Client: The target is a gp53-like domain-containing protein from Escherichia coli, possibly just one domain of it: MTKSFADIKNLNPQKVRFGGTMQPLVTGDSIAYVPIGAQTLIIQIGAVPYFAASSFVKTFNVPFPNALLLGLGSWDAQPGTTVNVGGYAKESMTLFKTGSPASNSCHWIAIGY

The starting design is a 75-residue minibinder: SEVVEVKVKSLDEFLDKVDDILAENKGKTVIIAMKTDSHFDVAQMAAALLLRGKSPTWKRVKEPGGTTNYLEFNN

Predicted starting complex, target first:
């Protein structure tokens, strides 16, 4: 039986520390597997090229087996720009650009299990 | 209501202080700001918050000198 992420909330959260090395994926994205108690936290990172549309659906190279817990984005551009993240799914998330970014990549982080 | 912004300098400081910052500012909007380009810093902050059952609004803003993480709690 696969334990849920909630099963690890009984660990001492004040001092949760873990190491790890991002492993490259074939598409230039990266992934790390971080054991926390009986569960493994999965971290994926990458960048997508500038997109003119107001949003972009990022399909993960490795779908999360159980859930995407947190998606974060940042625009590789000047201050005053942000990226909101929604559309949480095991296999994808949607990056919503805000402001008027100059033309640079959108960096993203996805954390789940 | 009142908005309190607290800057932390590192992952260690965030982990050491986040519970006290929130406990001392109940009933307020709390913004914790931390500048880091480290994806593992961000992942460890996220894990610590998930284990605490916290889901702040999290914005990452590219600024001169690095990426600032702004975590907004409806405390």
């Amino acid at each position: 039986m696969t334990k849920s992420f909630a099963d690890i909330k009984n660990l001492n959260p004040q001092k949760v520390r873990f190491g790890g090395t991002m492993q490259p994926l074939v598409t230039g994205d990266s992934i790390a597997y971080v054991p926390i108690g009986a569960q493994t936290l999965i971290i994926q990172i990458g960048a997508v090229p500038y997109f003119a549309a107001s949003s972009f659906v990022k399909t993960f190279n490795v779908p999360f087996p159980n859930a995407l817990l947190l998606g974060l984005g940042s625009w590789d551009a000047q201050p005053g720009t942000t990226v909101n993240v929604g559309g949480y799914a095991k296999e994808s998330m949607t990056l919503f650009k805000t402001g008027s970014p100059a033309s640079n990549s959108c960096h993203w982080i996805a954390i789940g299990y | 209501s009142e908005v309190v912004e607290v800057k932390v300098k590192s992952l260690d400081e965030f982990l050491d202080k986040v519970d006290d910052i929130l406990a001392e500012n109940k009933g307020k909007t709390v913004i914790i700001a931390m500048k880091t380009d480290s994806h593992f810093d961000v992942a460890q902050m996220a894990a610590a918050l998930l284990l605490r059952g916290k889901s702040p609004t999290w914005k990452r803003v590219k600024e001169p000198g690095g990426t600032t993480n702004y975590l907004e709690f409806n405390n």

What does the site look like?

Consultant: Every structure and outcome here is a prediction, with no experimental affinity data behind it. The target offers a hydrophobic face of strands, including Ile43, Ile45, Leu69, Leu70, Leu72 and Ile109, bordered by a loop carrying Phe18. The binder lays its second helix across that face. Its third strand contributes Trp58, Arg60 and Lys62, and its first helix forms salt bridges from Asp12 and Asp16 to target Arg17 and Lys15.

Each variant is compared with the parent sequence, meaning the best design so far. Residues are the binder's unless I assign them to the target.

Client: Real talk, is p.Leu51Ile bad news for binding?

Consultant: No, the predicted news is neutral, and the parent sequence stays. Leu51, on the second helix, rests against target Ile8 and Val16, whereas isoleucine meets target Ile36 in a shifted pose. Both first-helix salt bridges disappear, as does the contact between Leu50 and target Phe5, which suggests those interactions are dispensable.

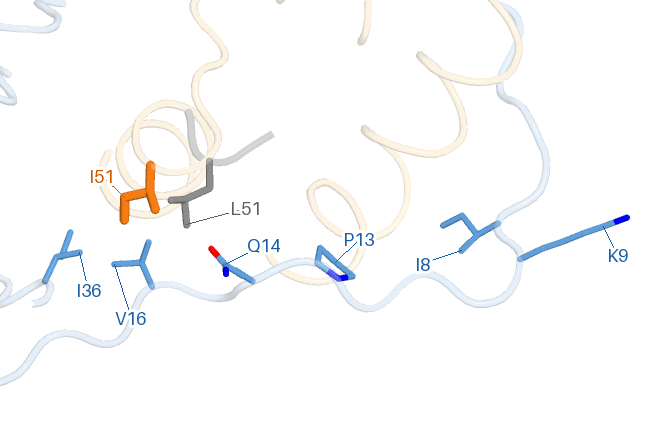
The p.Leu51Ile site, with the old side chain gray, the new one orange, and target residues including Ile8, Val16 and Ile36 blue. These views use one predicted model apiece and draw its polar contacts as dashes; the text goes by what most predictions agree on, which may be fewer bonds.

Client: What consequence does p.Gln44Val have for binding?

Consultant: Predicted binding becomes far weaker. Gln44, on the second helix, lies against target Phe18 and hydrogen-bonds to its backbone. With valine, the binder has no reliable placement. Valine is shorter, lacks the amide and is less comfortable in a helix, any of which could contribute.

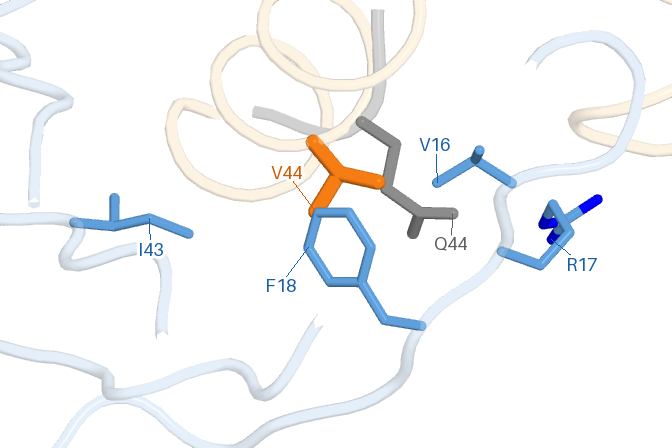
Substitution p.Gln44Val, overlaid on the parent pose beside target Arg17, Phe18 and Ile43.

Client: Does p.Leu50Phe improve complementarity at the interface?

Consultant: No, modelled binding worsens greatly. Leu50, also on the second helix, touches target Phe5 and Leu69, and phenylalanine keeps only the latter. The binder moves, and its losses include Phe40 against target Phe18 and Trp58 against target Leu70. The ring may be too bulky to let the helix settle.

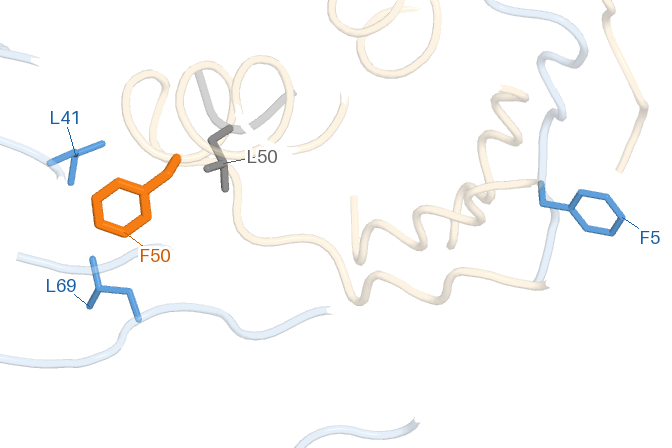
Substitution p.Leu50Phe, with target Phe5, Leu41 and Leu69.

Client: Is p.Asp19Tyr + p.Phe40Tyr + p.Leu50Arg bad news?

Consultant: Yes, predicted binding suffers badly, and no dependable pose emerges. In the parent sequence, Asp19 on the first helix has no stable partner, while Phe40 on the second nestles among target Phe18, Met22, Ala32 and Ile43. Putting a charge in Leu50's hydrophobic surroundings is a plausible cause, but the three effects cannot be separated here.

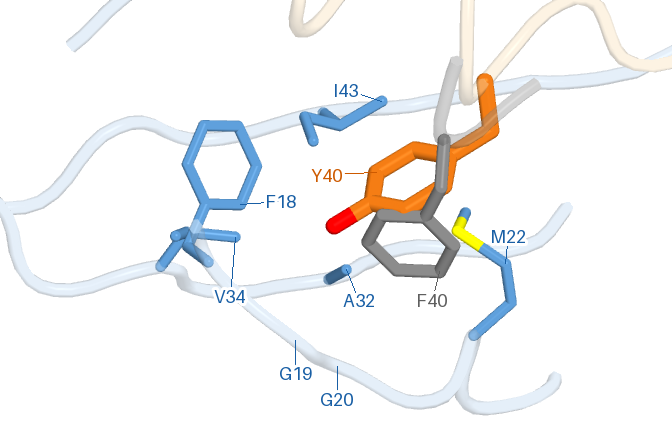
Substitution p.Phe40Tyr, overlaid on the parent pose among target Phe18, Met22, Ala32 and Ile43.

Client: What does p.Ala43Gly + p.Gln44Ser + p.Arg60Gln do to binding?

Consultant: It becomes much weaker in the prediction, with the binder's position uncertain. Ala43 and Gln44 both meet target Phe18 in the parent sequence, and Arg60 leans on target Leu72. Glycine can loosen a helix and serine has less reach than glutamine, though no single substitution can take the blame.

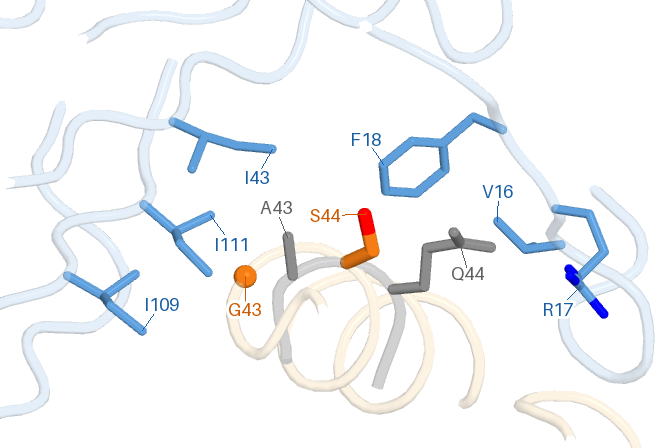
Substitutions p.Ala43Gly + p.Gln44Ser, overlaid on the parent pose near target Phe18, Ile43 and Ile109.

Client: Does p.Glu63Gln improve the fit?

Consultant: No, computed binding worsens. Glu63, on the third strand, has no lasting contact, and glutamine only grazes target Pro79. The pose shifts, shedding both first-helix salt bridges and Leu50's contact with target Phe5. The same losses carry no clear cost with p.Leu51Ile, so the contacts do not explain this result.

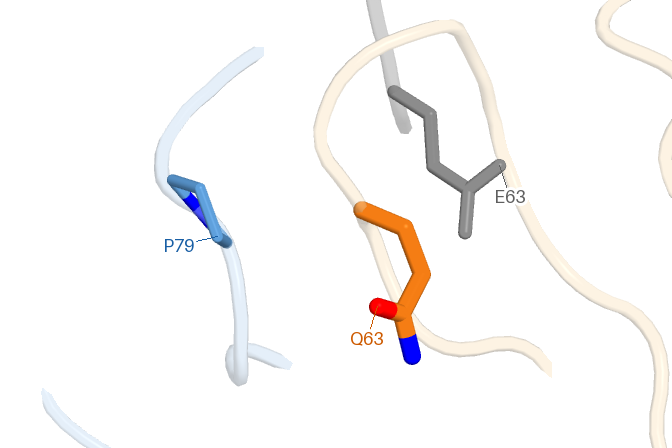
Substitution p.Glu63Gln, with target Pro79.

Client: Frankly, is p.Asp16Glu bad for binding?

Consultant: No, it is predicted to be about neutral, so the starting design remains the parent sequence. The longer acid loses the salt bridge to target Lys15, and Asp12 loses its own as the binder shifts. Meanwhile Leu50 reaches target Ile111, and Lys62 gains a backbone hydrogen bond with target Thr81. Gains and losses may roughly cancel.

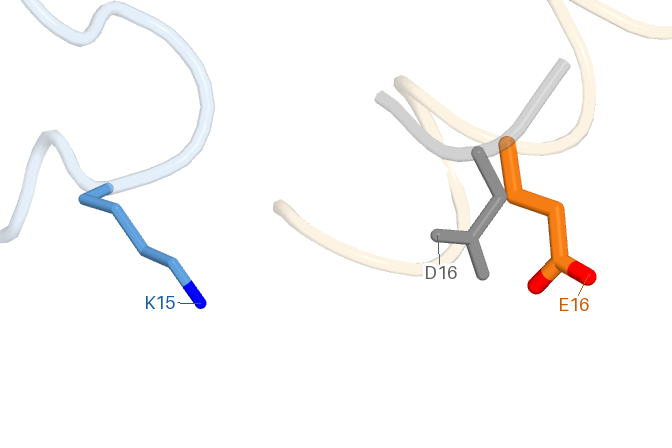
Substitution p.Asp16Glu, with target Lys15.

Client: What consequence does p.Gln44Leu have?

Consultant: Expected binding becomes far weaker, with no trustworthy pose. Leucine is close to glutamine in size and favors helices, but cannot hydrogen-bond to the backbone of target Phe18. Taken with valine, this suggests that hydrophobic bulk cannot stand in for glutamine.

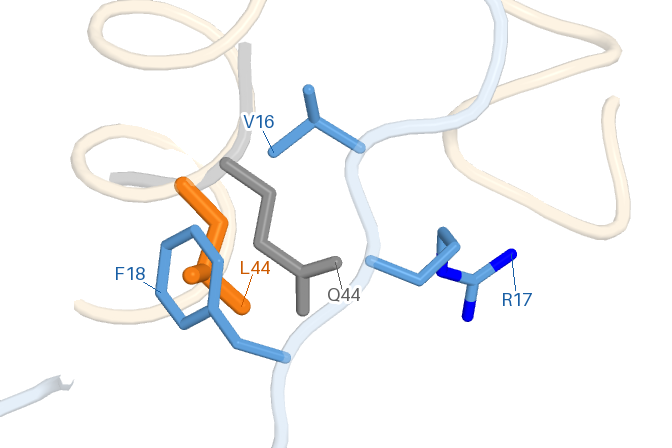
Substitution p.Gln44Leu, overlaid on the parent pose beside target Val16, Arg17 and Phe18.

Client: Does p.His39Gln + p.Phe40Tyr + p.Asn69Ser improve complementarity?

Consultant: Yes, predicted binding improves, and this variant becomes the parent sequence. On the second helix, Gln39 keeps histidine's contacts with target Ile45 and Ile109. Tyr40 touches fewer residues than phenylalanine, but retains target Phe18 and Met22 and adds a hydrogen bond to the backbone of target Gly20. Position 69, on the fourth strand, has no stable contact either way.

A hydroxyl-bearing ring plausibly suits a hydrophobic patch edged by loop backbone, although the credit belongs to the trio. Tyr40 is evidently tolerable, which casts suspicion on its earlier companions, Tyr19 and Arg50.

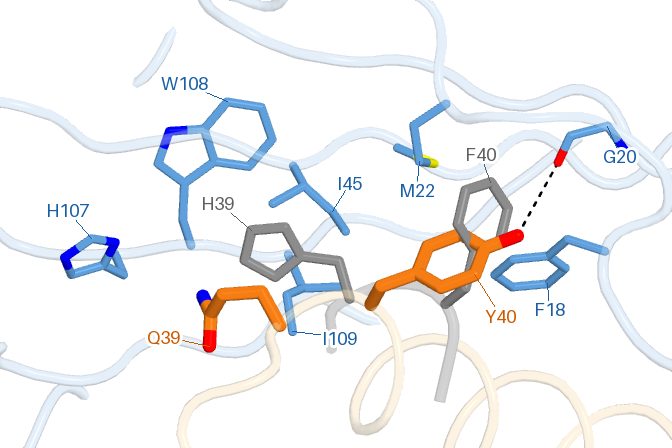
Substitutions p.His39Gln + p.Phe40Tyr, with target Phe18, Gly20, Met22, Ile45 and Ile109.

Client: Real talk, is p.Gln44Met bad news?

Consultant: Yes, modelled binding suffers severely, and the pose is unresolved. In this parent sequence, Gln44 touches target Phe18 without the earlier hydrogen bond, yet even long, flexible methionine cannot replace it. That bond alone therefore seems insufficient to explain the preference for glutamine.

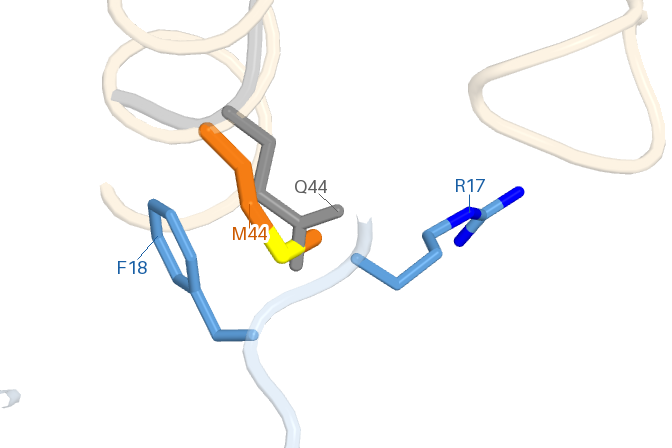
Substitution p.Gln44Met, overlaid on the parent pose beside target Arg17 and Phe18.

Client: How does p.Gln44Leu + p.Leu50Phe + p.Arg60Asn affect binding?

Consultant: Predicted binding becomes much weaker, with no convincing placement. The parent sequence has Gln44 against target Phe18, Leu50 against target Leu70 and Ile111, and Arg60 hydrogen-bonded to target Ser74. The first two substitutions are each damaging alone in the starting design, so this says little about Asn60.

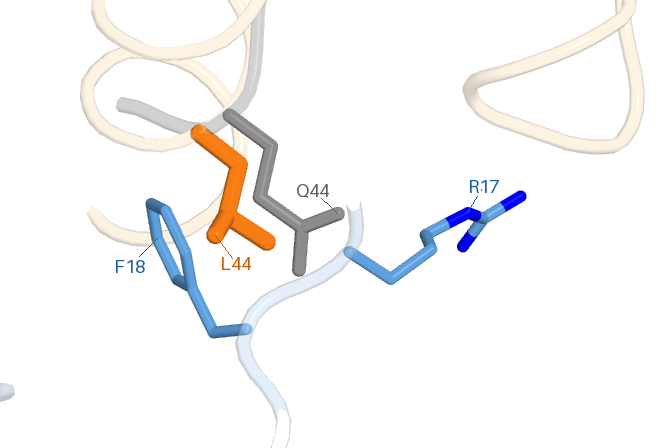
Substitution p.Gln44Leu, overlaid on the parent pose near target Arg17 and Phe18.

Client: Does p.Leu11Ile + p.Gln44Val + p.Ala47Gln make a better interface?

Consultant: No, computed binding worsens sharply, and the binder finds no clear seat. In the parent sequence, Leu11 on the first helix touches target Arg17, while Ala47 on the second brushes target Phe18, Leu41, Ile43 and Ile111. Glutamine may be too large and polar for that space, but Val44 could account for the drop by itself.

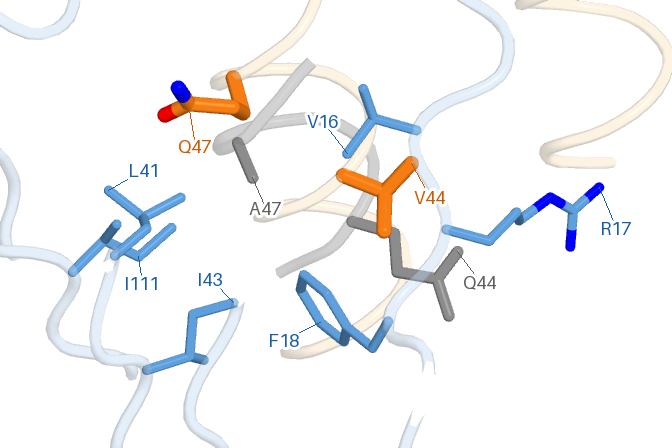
Substitutions p.Gln44Val + p.Ala47Gln, overlaid on the parent pose near target Phe18, Leu41, Ile43 and Ile111.

Client: Is p.Ala43Val bad news for binding?

Consultant: Yes, predicted binding suffers heavily. Ala43 sits against target Phe18, and the valine variant cannot be placed with confidence. Two extra methyl groups probably crowd a spot where the helix approaches the target closely. A hydrophobic surface does not always have room for a larger hydrophobic side chain.

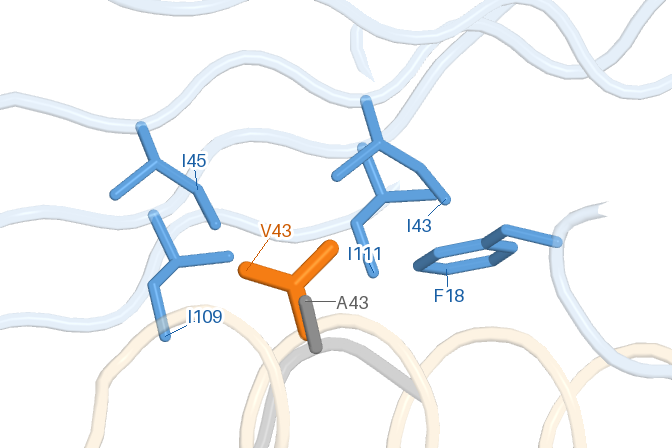
Substitution p.Ala43Val, overlaid on the parent pose among target Phe18, Ile43, Ile45 and Ile109.

Client: What consequence does p.Ser55Arg have?

Consultant: Predicted binding becomes stronger, making this the parent sequence. Ser55, in the loop after the second helix, has no regular partner. Arginine's long side chain carries several hydrogen-bond donors, and it bonds to target Tyr88 and the backbone of target Leu69.

The pose also shifts: Gln39 gains hydrogen bonds to target His107 and the backbone of target Gly46, and Asp16 pairs with target Arg17. A few contacts go, including Leu51 against target Val16. The benefit may come from the overall reseating as well as from arginine's own bonds.

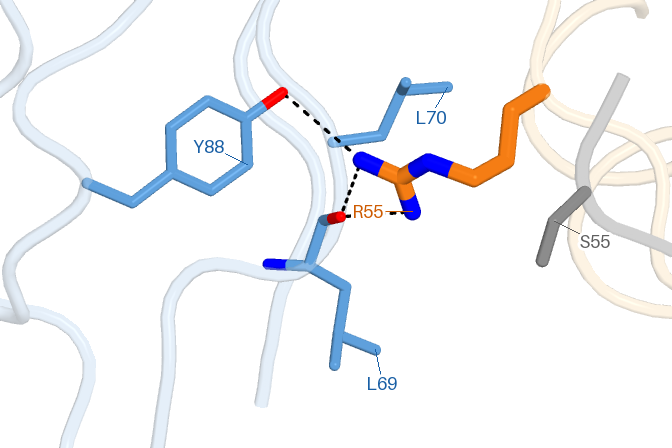
Substitution p.Ser55Arg, with target Leu69, Leu70 and Tyr88.

Client: Does p.Gln44Asp improve complementarity?

Consultant: No, modelled binding is far worse. Where glutamine rests on target Phe18, aspartate touches target Arg17 and hydrogen-bonds to the backbone of target Phe18 and Gly19. However, the binder moves, separating Leu15 and Asp16 from target Arg17, and Gln39 from target Gly46. The short, charged side chain may win local bonds at the expense of the wider fit.

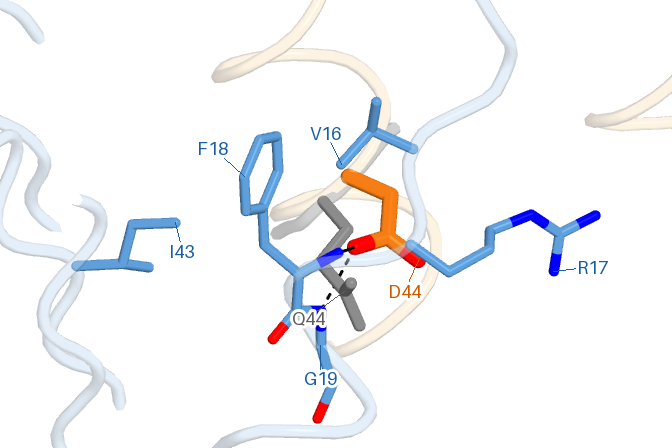
Substitution p.Gln44Asp, with target Arg17, Phe18 and Gly19.

Client: Frankly, is p.Arg55Lys + p.Thr57Glu + p.Pro64Ala bad news?

Consultant: No, predicted binding is about level, and the parent sequence stays. Lys55 lacks arginine's hydrogen bonds and merely skims target Leu69. On the third strand, Thr57 lightly touches target Leu72 and Thr82, and glutamate only the former. Loop position 64 has no stable contact either way. Arginine's bonds thus look nonessential, unless the other substitutions compensate.

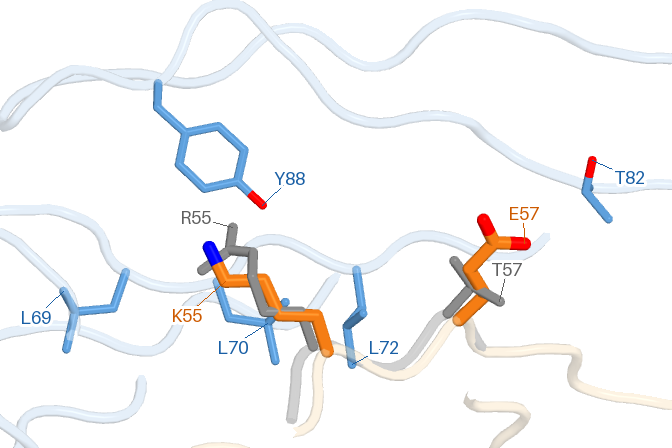
Substitutions p.Arg55Lys + p.Thr57Glu, with target Leu69, Leu72, Thr82 and Tyr88.

Client: What does p.Asp19Gln + p.Leu50Tyr + p.Arg52Tyr do to binding?

Consultant: Expected binding becomes far weaker, without a reliable pose. In the parent sequence, Asp19 just reaches target Gln14, Leu50 fits against target Leu69, Leu70 and Ile111, and Arg52 on the second helix hydrogen-bonds to the backbone of target Pro13. Crowding by Tyr50 would echo the phenylalanine result, but losing Arg52 may also matter.

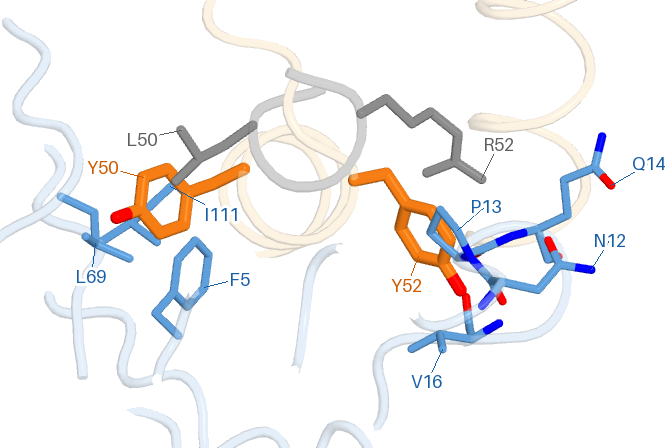
Substitutions p.Leu50Tyr + p.Arg52Tyr, overlaid on the parent pose near target Pro13, Leu69 and Ile111.

Client: Does p.Lys62Leu improve the fit?

Consultant: No, computed binding is essentially unchanged, and the substitution is not kept. Lys62 forms a salt bridge with target Asp76, while leucine simply lies against that residue. The charge pair apparently adds little, perhaps because water competes for both partners.

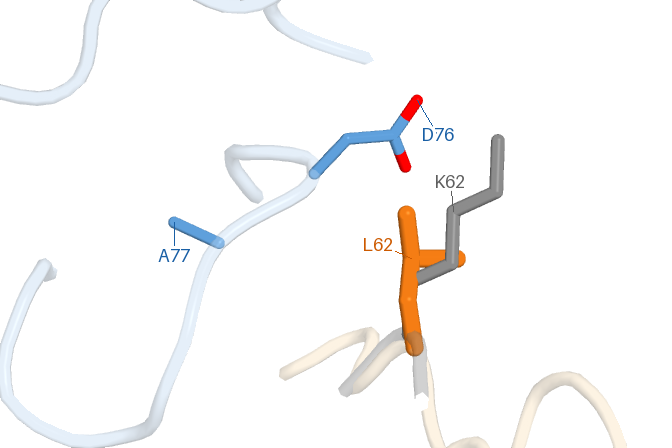
Substitution p.Lys62Leu, with target Asp76 and Ala77.

Client: Which design comes out best overall?

Consultant: The one carrying p.His39Gln + p.Phe40Tyr + p.Ser55Arg + p.Asn69Ser. It is predicted to bind far better than the starting design, and its interface is modelled with confidence. Its sequence is: SEVVEVKVKSLDEFLDKVDDILAENKGKTVIIAMKTDSQYDVAQMAAALLLRGKRPTWKRVKEPGGTTSYLEFNN

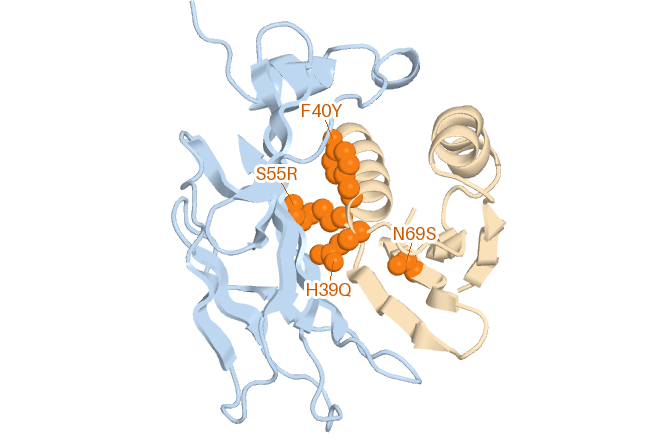
The final complex, with the target pale blue, the binder pale orange and side chains that differ from the start as orange spheres.

Client: So what does this target want from a binder?

Consultant: The predictions favor a helix fitted closely against target Phe18 and the hydrophobic strands beside it. They favor glutamine at 44, small alanine at 43 and probably 47, and leucine at 50. Gln39 and Tyr40 are supported only as part of a combination: in the best design, the first supplies hydrogen bonds and the second sets its ring against target Met22, Ala32 and Ile43.

Beyond the helix, they favor arginine over serine at 55, with lysine a possible alternative. Trp58 spreads over target Leu72, Trp108 and Ile109, Arg60 pairs with target Asp76, and Arg52 holds target Pro13, though no variant isolates their contributions. Positions 16, 51 and 62 tolerate glutamate, isoleucine and leucine, respectively.

The predictions argue against hydrophobic residues or aspartate at 44, valine at 43, aromatic rings at 50 and, for unclear reasons, glutamine at 63. Extra bulk or an extra hydrogen bond appears worthwhile only when the rest of the interface stays well seated.